A binder for the Thiamine S protein of Methanogenium faced a problem of mixed chemistry. The site combined nonpolar side chains on β-strands with loops rich in acidic groups. Covering nonpolar surface is generally favorable, but polar groups that lose their water need new partners.

Target sequence: MPVVRFRFSRSQTVSEYVYQEGETYADLLLRCGLIPDTVLIFAGDRSLPEDTPVCEDEVTIEETASRG

Starting minibinder, 86 residues: NKKREFLKFAEKIYDILSDPEYKDDPEVQYLKDIVELIIELVENSPNFEKYVNQFMYKLKKFLKKNPEAKELKELYKELKREFRSV

Predicted complex (target, then binder):
């Protein structure tokens, strides 16, 4: 079962997620309770649209700040 | 320079999204929050091309769902012309 690491820049935490072939970053984010419209996804210096099939070992997730 | 030009576009888009008319529209507020995050990331990074690419992607996605947003669409066209990757 393939695994991807999400590095969350705000919290400085890393979480691992098992995904199925063809699953996109948006699909995985939704399974994790995250709204794709509120995050940015990067693989190093490359930006990744959330409708991209998961194929990286690790991606960085930048989250918007919640400000009342 | 290119960073300052991009930030001017981003600030203009942020101002449009800040119209009180949109305060209760969650899709607009999500985009506004994304724009604010991208401005912060660009200001704090010497290599900002990836953030411009994300900005373009998020704006394009929003405009596909909101074809009535004509002012934003015109700004997107200008931005795409100025920052088009070859």
């Amino acid at each position: 079962m393939p695994v991807v690491r999400f590095r969350f820049s705000r919290s400085q935490t890393v979480s691992e997620y098992v995904y199925q072939e063809g699953e996109t970053y948006a699909d995985l984010l939704l399974r994790c309770g995250l709204i794709p419209d509120t995050v940015l996804i990067f693989a190093g210096d490359r930006s990744l649209p959330e409708d991209t099939p998961v194929c990286e070992d690790e991606v960085t997730i930048e989250e918007t700040a919640s400000r009342g | 320079n290119k960073k300052r030009e991009f930030l001017k576009f981003a600030e203009k888009i942020y101002d449009i999204l800040s119209d009180p008319e949109y305060k209760d529209d969650p899709e607009v507020q999500y985009l506004k929050d994304i724009v604010e995050l991208i401005i912060e990331l660009v200001e704090n990074s010497p290599n900002f091309e990836k953030y411009v690419n994300q900005f373009m992607y998020k704006l394009k996605k929003f405009l596909k769902k909101n074809p009535e947003a004509k002012e934003l669409k015109e700004l997107y066209k200008e931005l795409k012309r100025e920052f088009r990757s070859v």

The binder met this site with two helices. Helix 2 lay against target residues including T38, L40, E62 and T64, while helix 3 crossed target F42 and reached the acidic D37, D45 and E50. All structures and outcomes here were computed rather than measured, with binding predicted from a model's score for the interface. In each round, a script made one or more swaps in the best design so far.

## Round 1: Position 54

The first swap was Q to F at position 54, in helix 3. The glutamine had rested against target L40, F42 and S47 and hydrogen-bonded to the backbone of target I41 and L48.

By the score, the variant was far inferior to the starting design and was discarded. The model could not place it reliably. Phenylalanine's side chain cannot form those hydrogen bonds, and its ring may also have been too bulky.

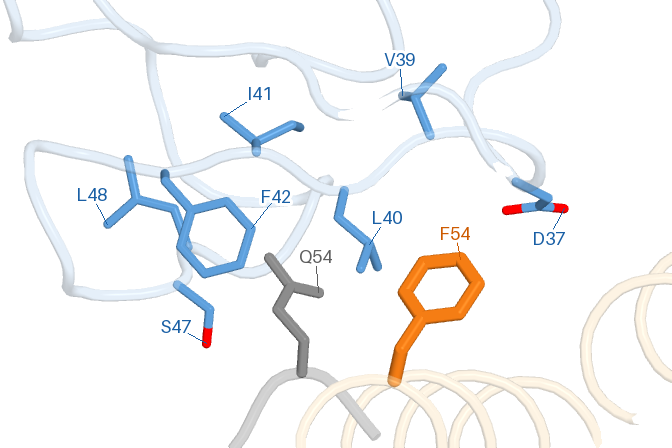
Q to F at position 54 near target L40, I41, F42 and L48, with the old side chain gray, the new one orange and target residues blue. Each close-up shows one of several predicted models, with close polar atoms joined by dashes; the description keeps to bonds found in a majority of the models.

## Round 2: Position 58

K to G at position 58 replaced a helix 3 lysine that hydrogen-bonded to the backbone of target P36 and V39, touched L40 and formed a salt bridge with E50.

This design also scored as far inferior, leaving the start in place. No dependable binding arrangement emerged. Glycine has no side chain to reach those partners, and its flexibility may have weakened the helix.

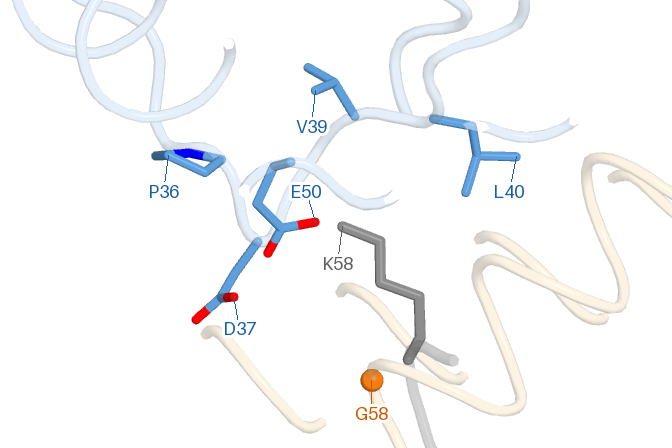
K to G at position 58, overlaid on the earlier design's pose, with target P36, V39, L40 and E50.

## Round 3: Position 53

In helix 3, N to K at position 53 changed a residue that only grazed target S47.

The variant was superior by the score and became the best design so far. The lysine settled against target S47, binder K50 gained a backbone hydrogen bond to that serine, and binder Y57 shifted its packing from target E50 to S47 and L48. Binder K65 lost its salt bridge to target D37. The longer side chain probably helped seat the helix along the loop carrying the serine.

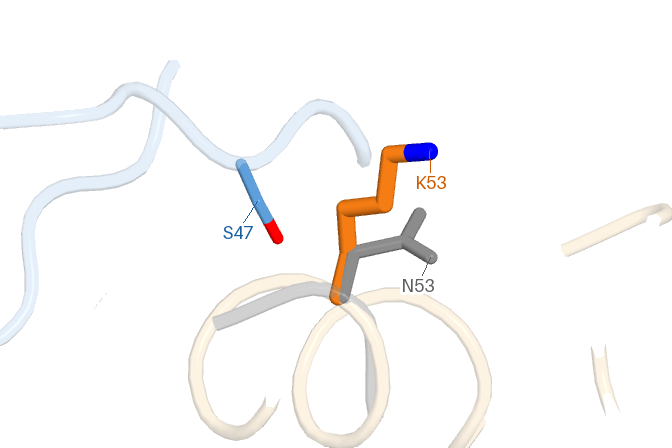
N to K at position 53 beside target S47.

## Round 4: Positions 33, 38 and 50

Three swaps came together: D to E at position 33, I to T at position 38 and K to R at position 50. The aspartate had touched target T64 and paired with R67, and the isoleucine had covered target L40. The lysine had lain against target F42, formed a salt bridge with D45 and made backbone hydrogen bonds with G44 and S47.

The combination proved inferior by the score and was dropped. The glutamate hydrogen-bonded to target T64 and S66 but lost R67, the threonine scarcely reached L40, and the arginine kept most of the lysine's contacts. Reduced nonpolar packing or the lost salt bridge could have been responsible, but no swap was isolated.

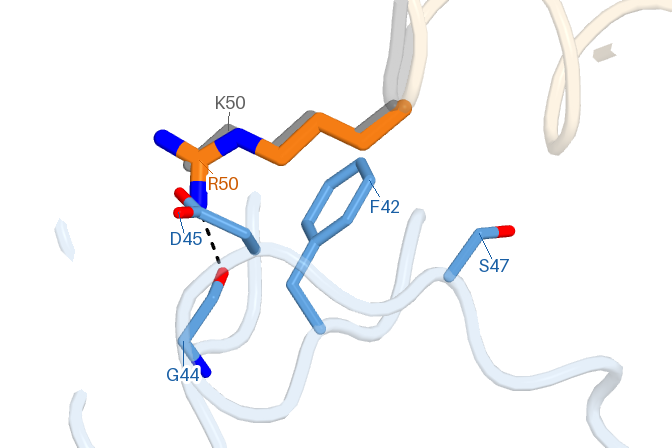
K to R at position 50 with target F42, G44, D45 and S47.

## Round 5: Positions 37, 57 and 61

This round combined L to V at position 37, Y to M at position 57 and K to R at position 61. The leucine had contacted target L40, E62 and T64, the tyrosine had lain along target S47 to P49, and the lysine had bridged target D37 and E50.

The score rated the result inferior, so it was set aside. On the target, valine reached only T64, methionine kept S47 and P49 but lost a backbone hydrogen bond, and arginine paired with E50 and D51. Thinner packing was a plausible cause, though the three effects could not be separated.

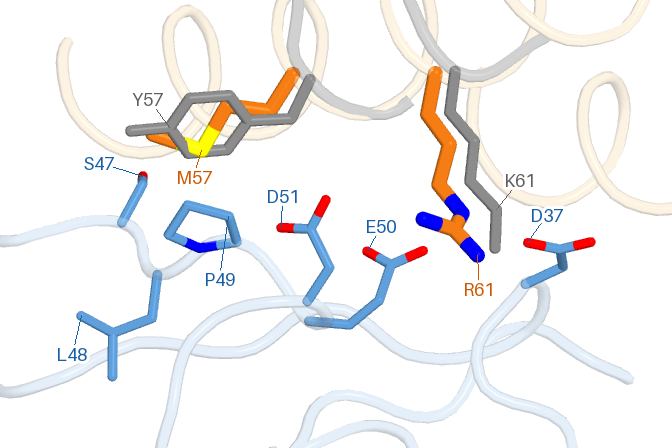
Y to M at position 57 and K to R at position 61 with target D37, S47, P49, E50 and D51.

## Round 6: Positions 30, 50 and 69

The swaps were Y to F at position 30, K to P at position 50 and A to M at position 69. The tyrosine had touched target I35, D37, T38 and R67, the lysine had paired with target D45, and the alanine, in a loop, had no lasting target contact.

Inferior by the score, this variant was not kept. Phenylalanine lost target R67, proline retained packing but no polar bonds, and methionine found no steady partner. The missing lysine bonds may have contributed, as may the other changes.

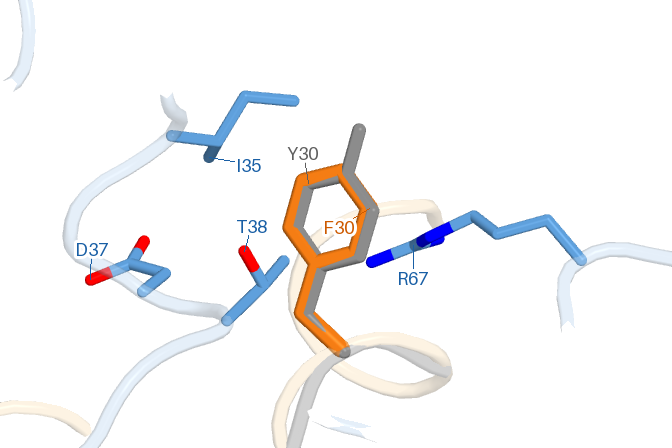
Y to F at position 30 with target I35, D37, T38 and R67.

## Round 7: Position 34

I to Y at position 34 altered a helix 2 residue nestled among target D37, T38, V39, L40 and T64.

The variant was far inferior by the score and was rejected. It yielded no trustworthy complex. A space that enclosed isoleucine probably could not accommodate a large ring with a polar tip.

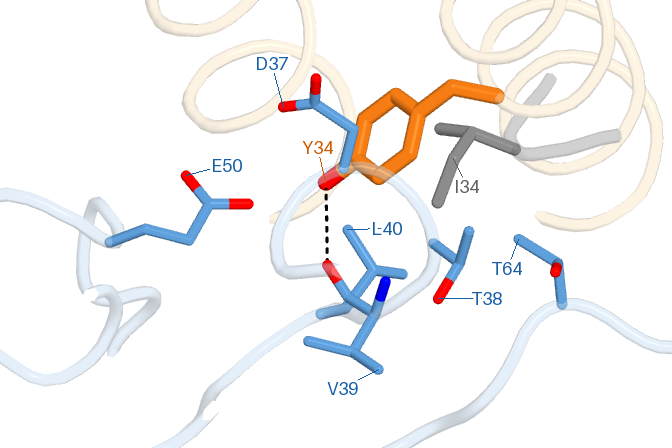
I to Y at position 34 among target D37, T38, V39, L40 and T64.

## Round 8: Position 50

K to E at position 50 reversed the charge of the helix 3 lysine that contacted target F42, G44, D45 and S47.

The score placed this design as inferior, and lysine stayed. Glutamate touched target R46 and hydrogen-bonded to S47 but left F42 and D45, while binder K53 and Y57 lost their packing against target S47. Repulsion from the acidic D45 was a likely cause.

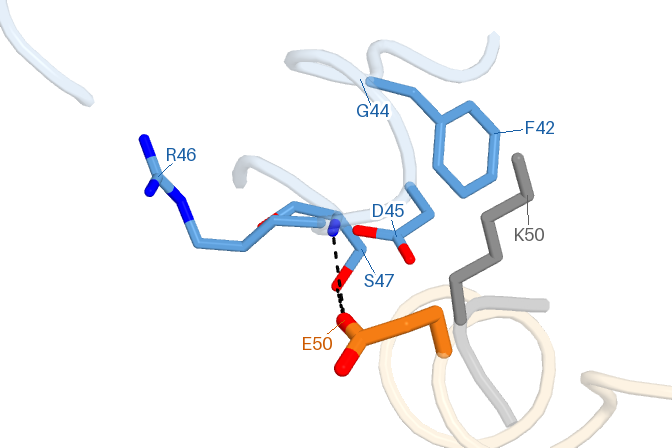
K to E at position 50 with target F42, D45, R46 and S47.

## Round 9: Position 50

K to H at position 50 put a shorter, mostly neutral side chain in place of the lysine paired with target D45.

Histidine too was inferior by the score and was not adopted. It still lay against target F42 and D45, but without the salt bridge or hydrogen bonds. Packing alone apparently did not replace a positive charge on a long side chain.

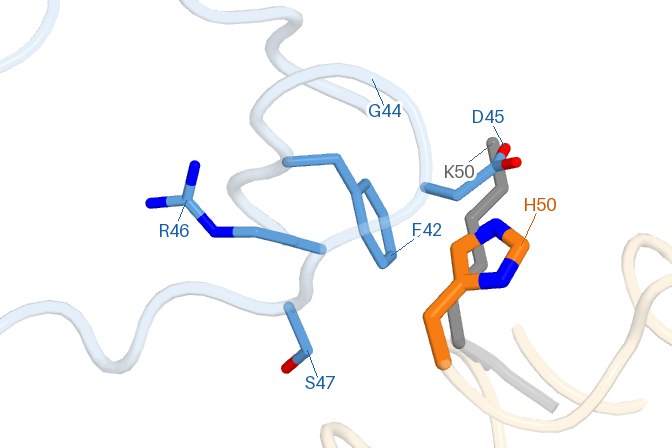
K to H at position 50 with target F42, G44, D45 and S47.

## Round 10: Position 29

In helix 2, Q to D at position 29 replaced a residue that shared a backbone hydrogen bond with target R67.

The score was essentially unchanged, and the round 3 design remained the best so far. Aspartate made no persistent target contact, suggesting that the bond had contributed little.

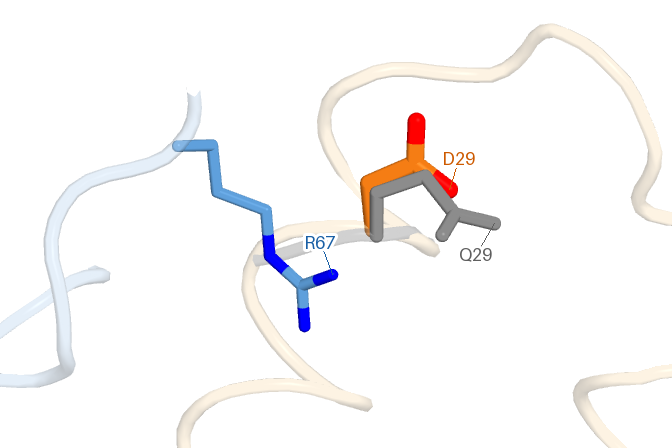
Q to D at position 29 near target R67.

## Round 11: Position 57

Y to N at position 57 removed a tyrosine that lay along target S47, L48 and P49 and hydrogen-bonded to the S47 backbone.

The swap gave an inferior score and was abandoned. Asparagine only brushed target S47 and P49, and was probably too short and polar to cover this stretch of loop.

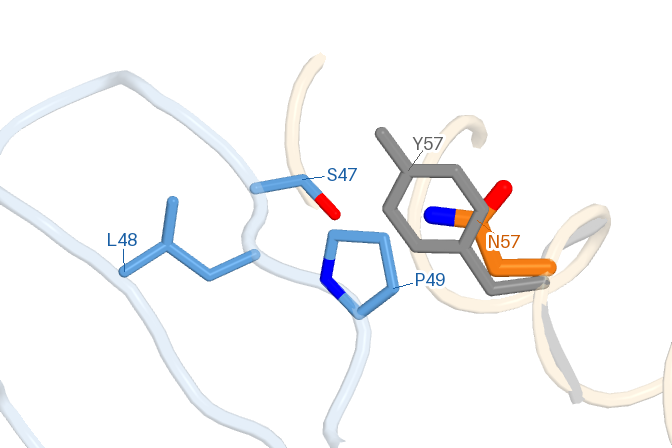
Y to N at position 57 beside target S47, L48 and P49.

## Round 12: Positions 26, 30 and 42

Helix 2 received P to I at position 26, Y to R at position 30 and V to A at position 42. Only the tyrosine had steadily touched the target, at I35, D37, T38 and R67.

By the score this design was superior, and all three swaps were carried forward. Arginine lay against target I35, D37 and T38, while the other two positions still lacked steady contacts. The contacts did not explain the gain. A positive charge near target D37 or a change within the helix might have helped, but no single swap could be credited.

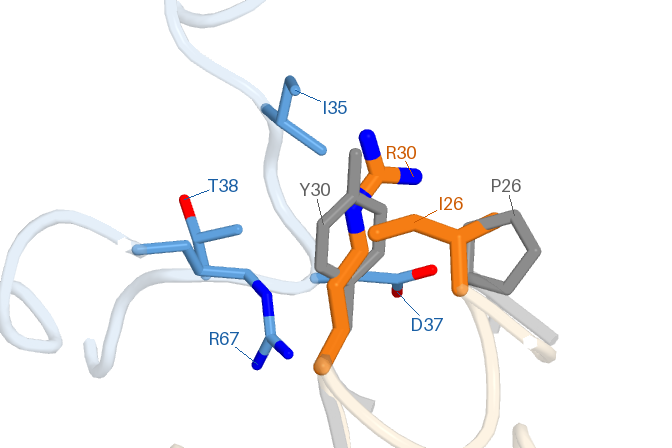
Y to R at position 30 and P to I at position 26 with target I35, D37, T38 and R67.

## Round 13: Position 50

K to E at position 50 was now made in the round 12 design, where the lysine still touched target F42 and paired with D45.

Again the variant was inferior by the score, and lysine was retained. Glutamate turned toward target R46 and S47, and binder N47 lost its hydrogen bond to target D45. The repetition supported the inference that an acid was poorly suited beside that aspartate.

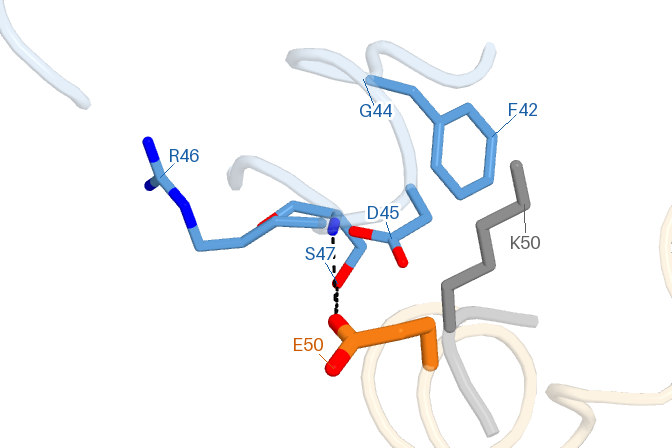
K to E at position 50 with target F42, G44, D45, R46 and S47.

## Round 14: Position 61

K to H at position 61 replaced the helix 3 lysine that formed salt bridges with target D37 and E50.

The two designs were comparable by the score, so lysine stayed. Histidine hydrogen-bonded to both acids, suggesting that a hydrogen-bond donor could serve here without a full charge.

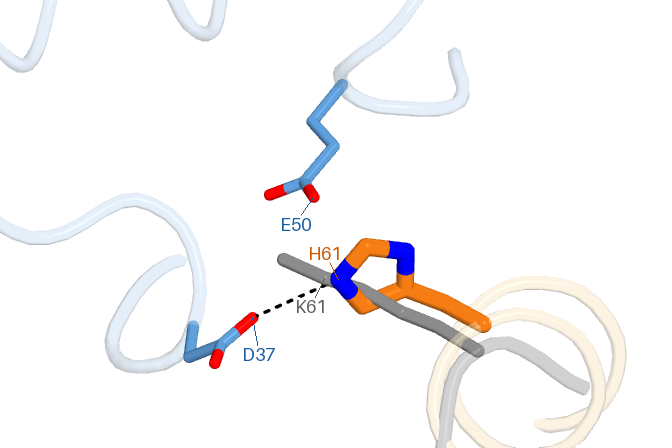
K to H at position 61 with target D37 and E50.

## Round 15: Position 57

Y to L at position 57 exchanged the ring lying on target S47, L48 and P49 for a branched hydrocarbon.

The score barely moved, and tyrosine was kept. Leucine packed against target P49 alone. Set beside the asparagine result, this suggested that nonpolar contact with the proline mattered more than aromaticity.

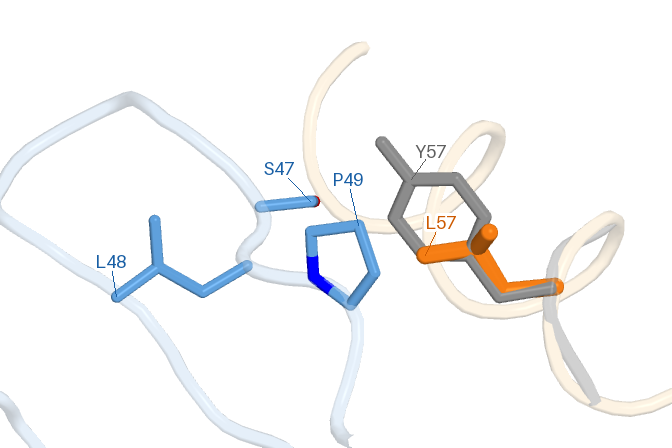
Y to L at position 57 beside target S47, L48 and P49.

## Round 16: Position 65

K to F at position 65 removed a helix 3 lysine that, in the best design so far, again paired with target D37.

The variant came out about level by the score and was not carried forward. Phenylalanine had no stable target contact. The salt bridge, which had come and gone between designs, seemed dispensable.

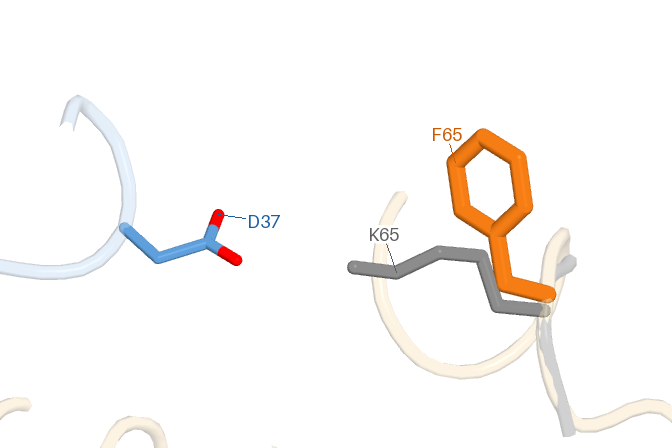
K to F at position 65 near target D37.

## Round 17: Positions 29, 57 and 58

This round joined Q to R at position 29, Y to E at position 57 and K to I at position 58. The glutamine had bonded to target R67, the tyrosine had covered target S47 to P49, and the lysine had engaged target E50 and the backbone of P36 and V39.

Far inferior by the score, the variant was discarded. The model found no convincing placement for it. Loss of the lysine was a likely contributor, given round 2, though a new acid near target E50 or the arginine near target R67 could also have hurt.

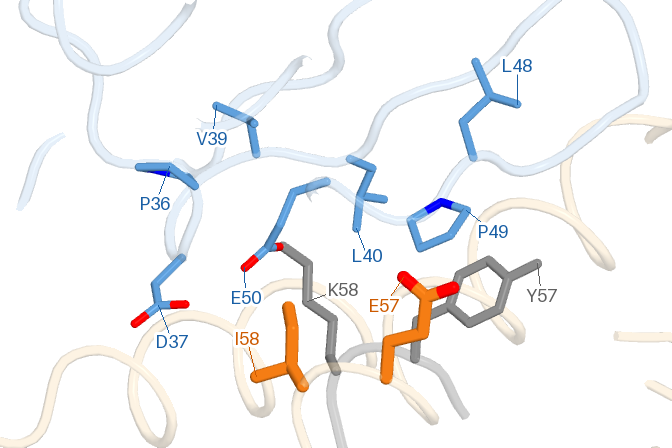
K to I at position 58 and Y to E at position 57, overlaid on the earlier design's pose, with target P36, V39, P49 and E50.

## The resulting design

The round 12 design was the best overall, superior to the start by the score and with a confidently predicted interface. It carried P to I at position 26, Y to R at position 30, V to A at position 42 and N to K at position 53.

Final sequence: NKKREFLKFAEKIYDILSDPEYKDDIEVQRLKDIVELIIELAENSPNFEKYVKQFMYKLKKFLKKNPEAKELKELYKELKREFRSV

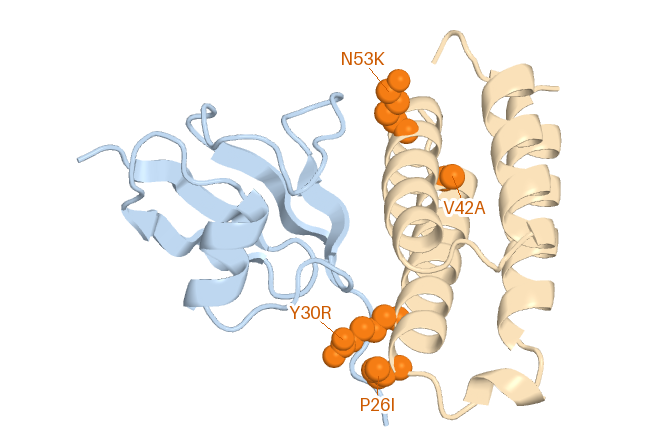
The whole final complex, with the target pale blue, the binder pale orange and side chains that differ from the start as orange spheres.

The predictions favored a closely fitted nonpolar center accompanied by hydrogen bonds to the target's backbone. Binder I34, L37 and I38 supplied aliphatic packing around target L40, while binder Q54 and K58 reached backbone groups with long polar side chains. Positions 34, 54 and 58 appeared to carry the interface, although each was tested alone with only one, drastic, replacement.

Around that center, the predictions favored lysine at binder position 50 beside target D45, lysine at 53 against target S47, and tyrosine or leucine at 57 over target P49. Arginine at 30 was favored only as part of a group of swaps. Position 61 accepted lysine or histidine, and positions 29 and 65 tolerated losing their contacts. The changes to avoid, by these predictions, were aromatic bulk at 34 or 54, removal of the lysine at 58, an acid or histidine at 50, and a short polar side chain at 57.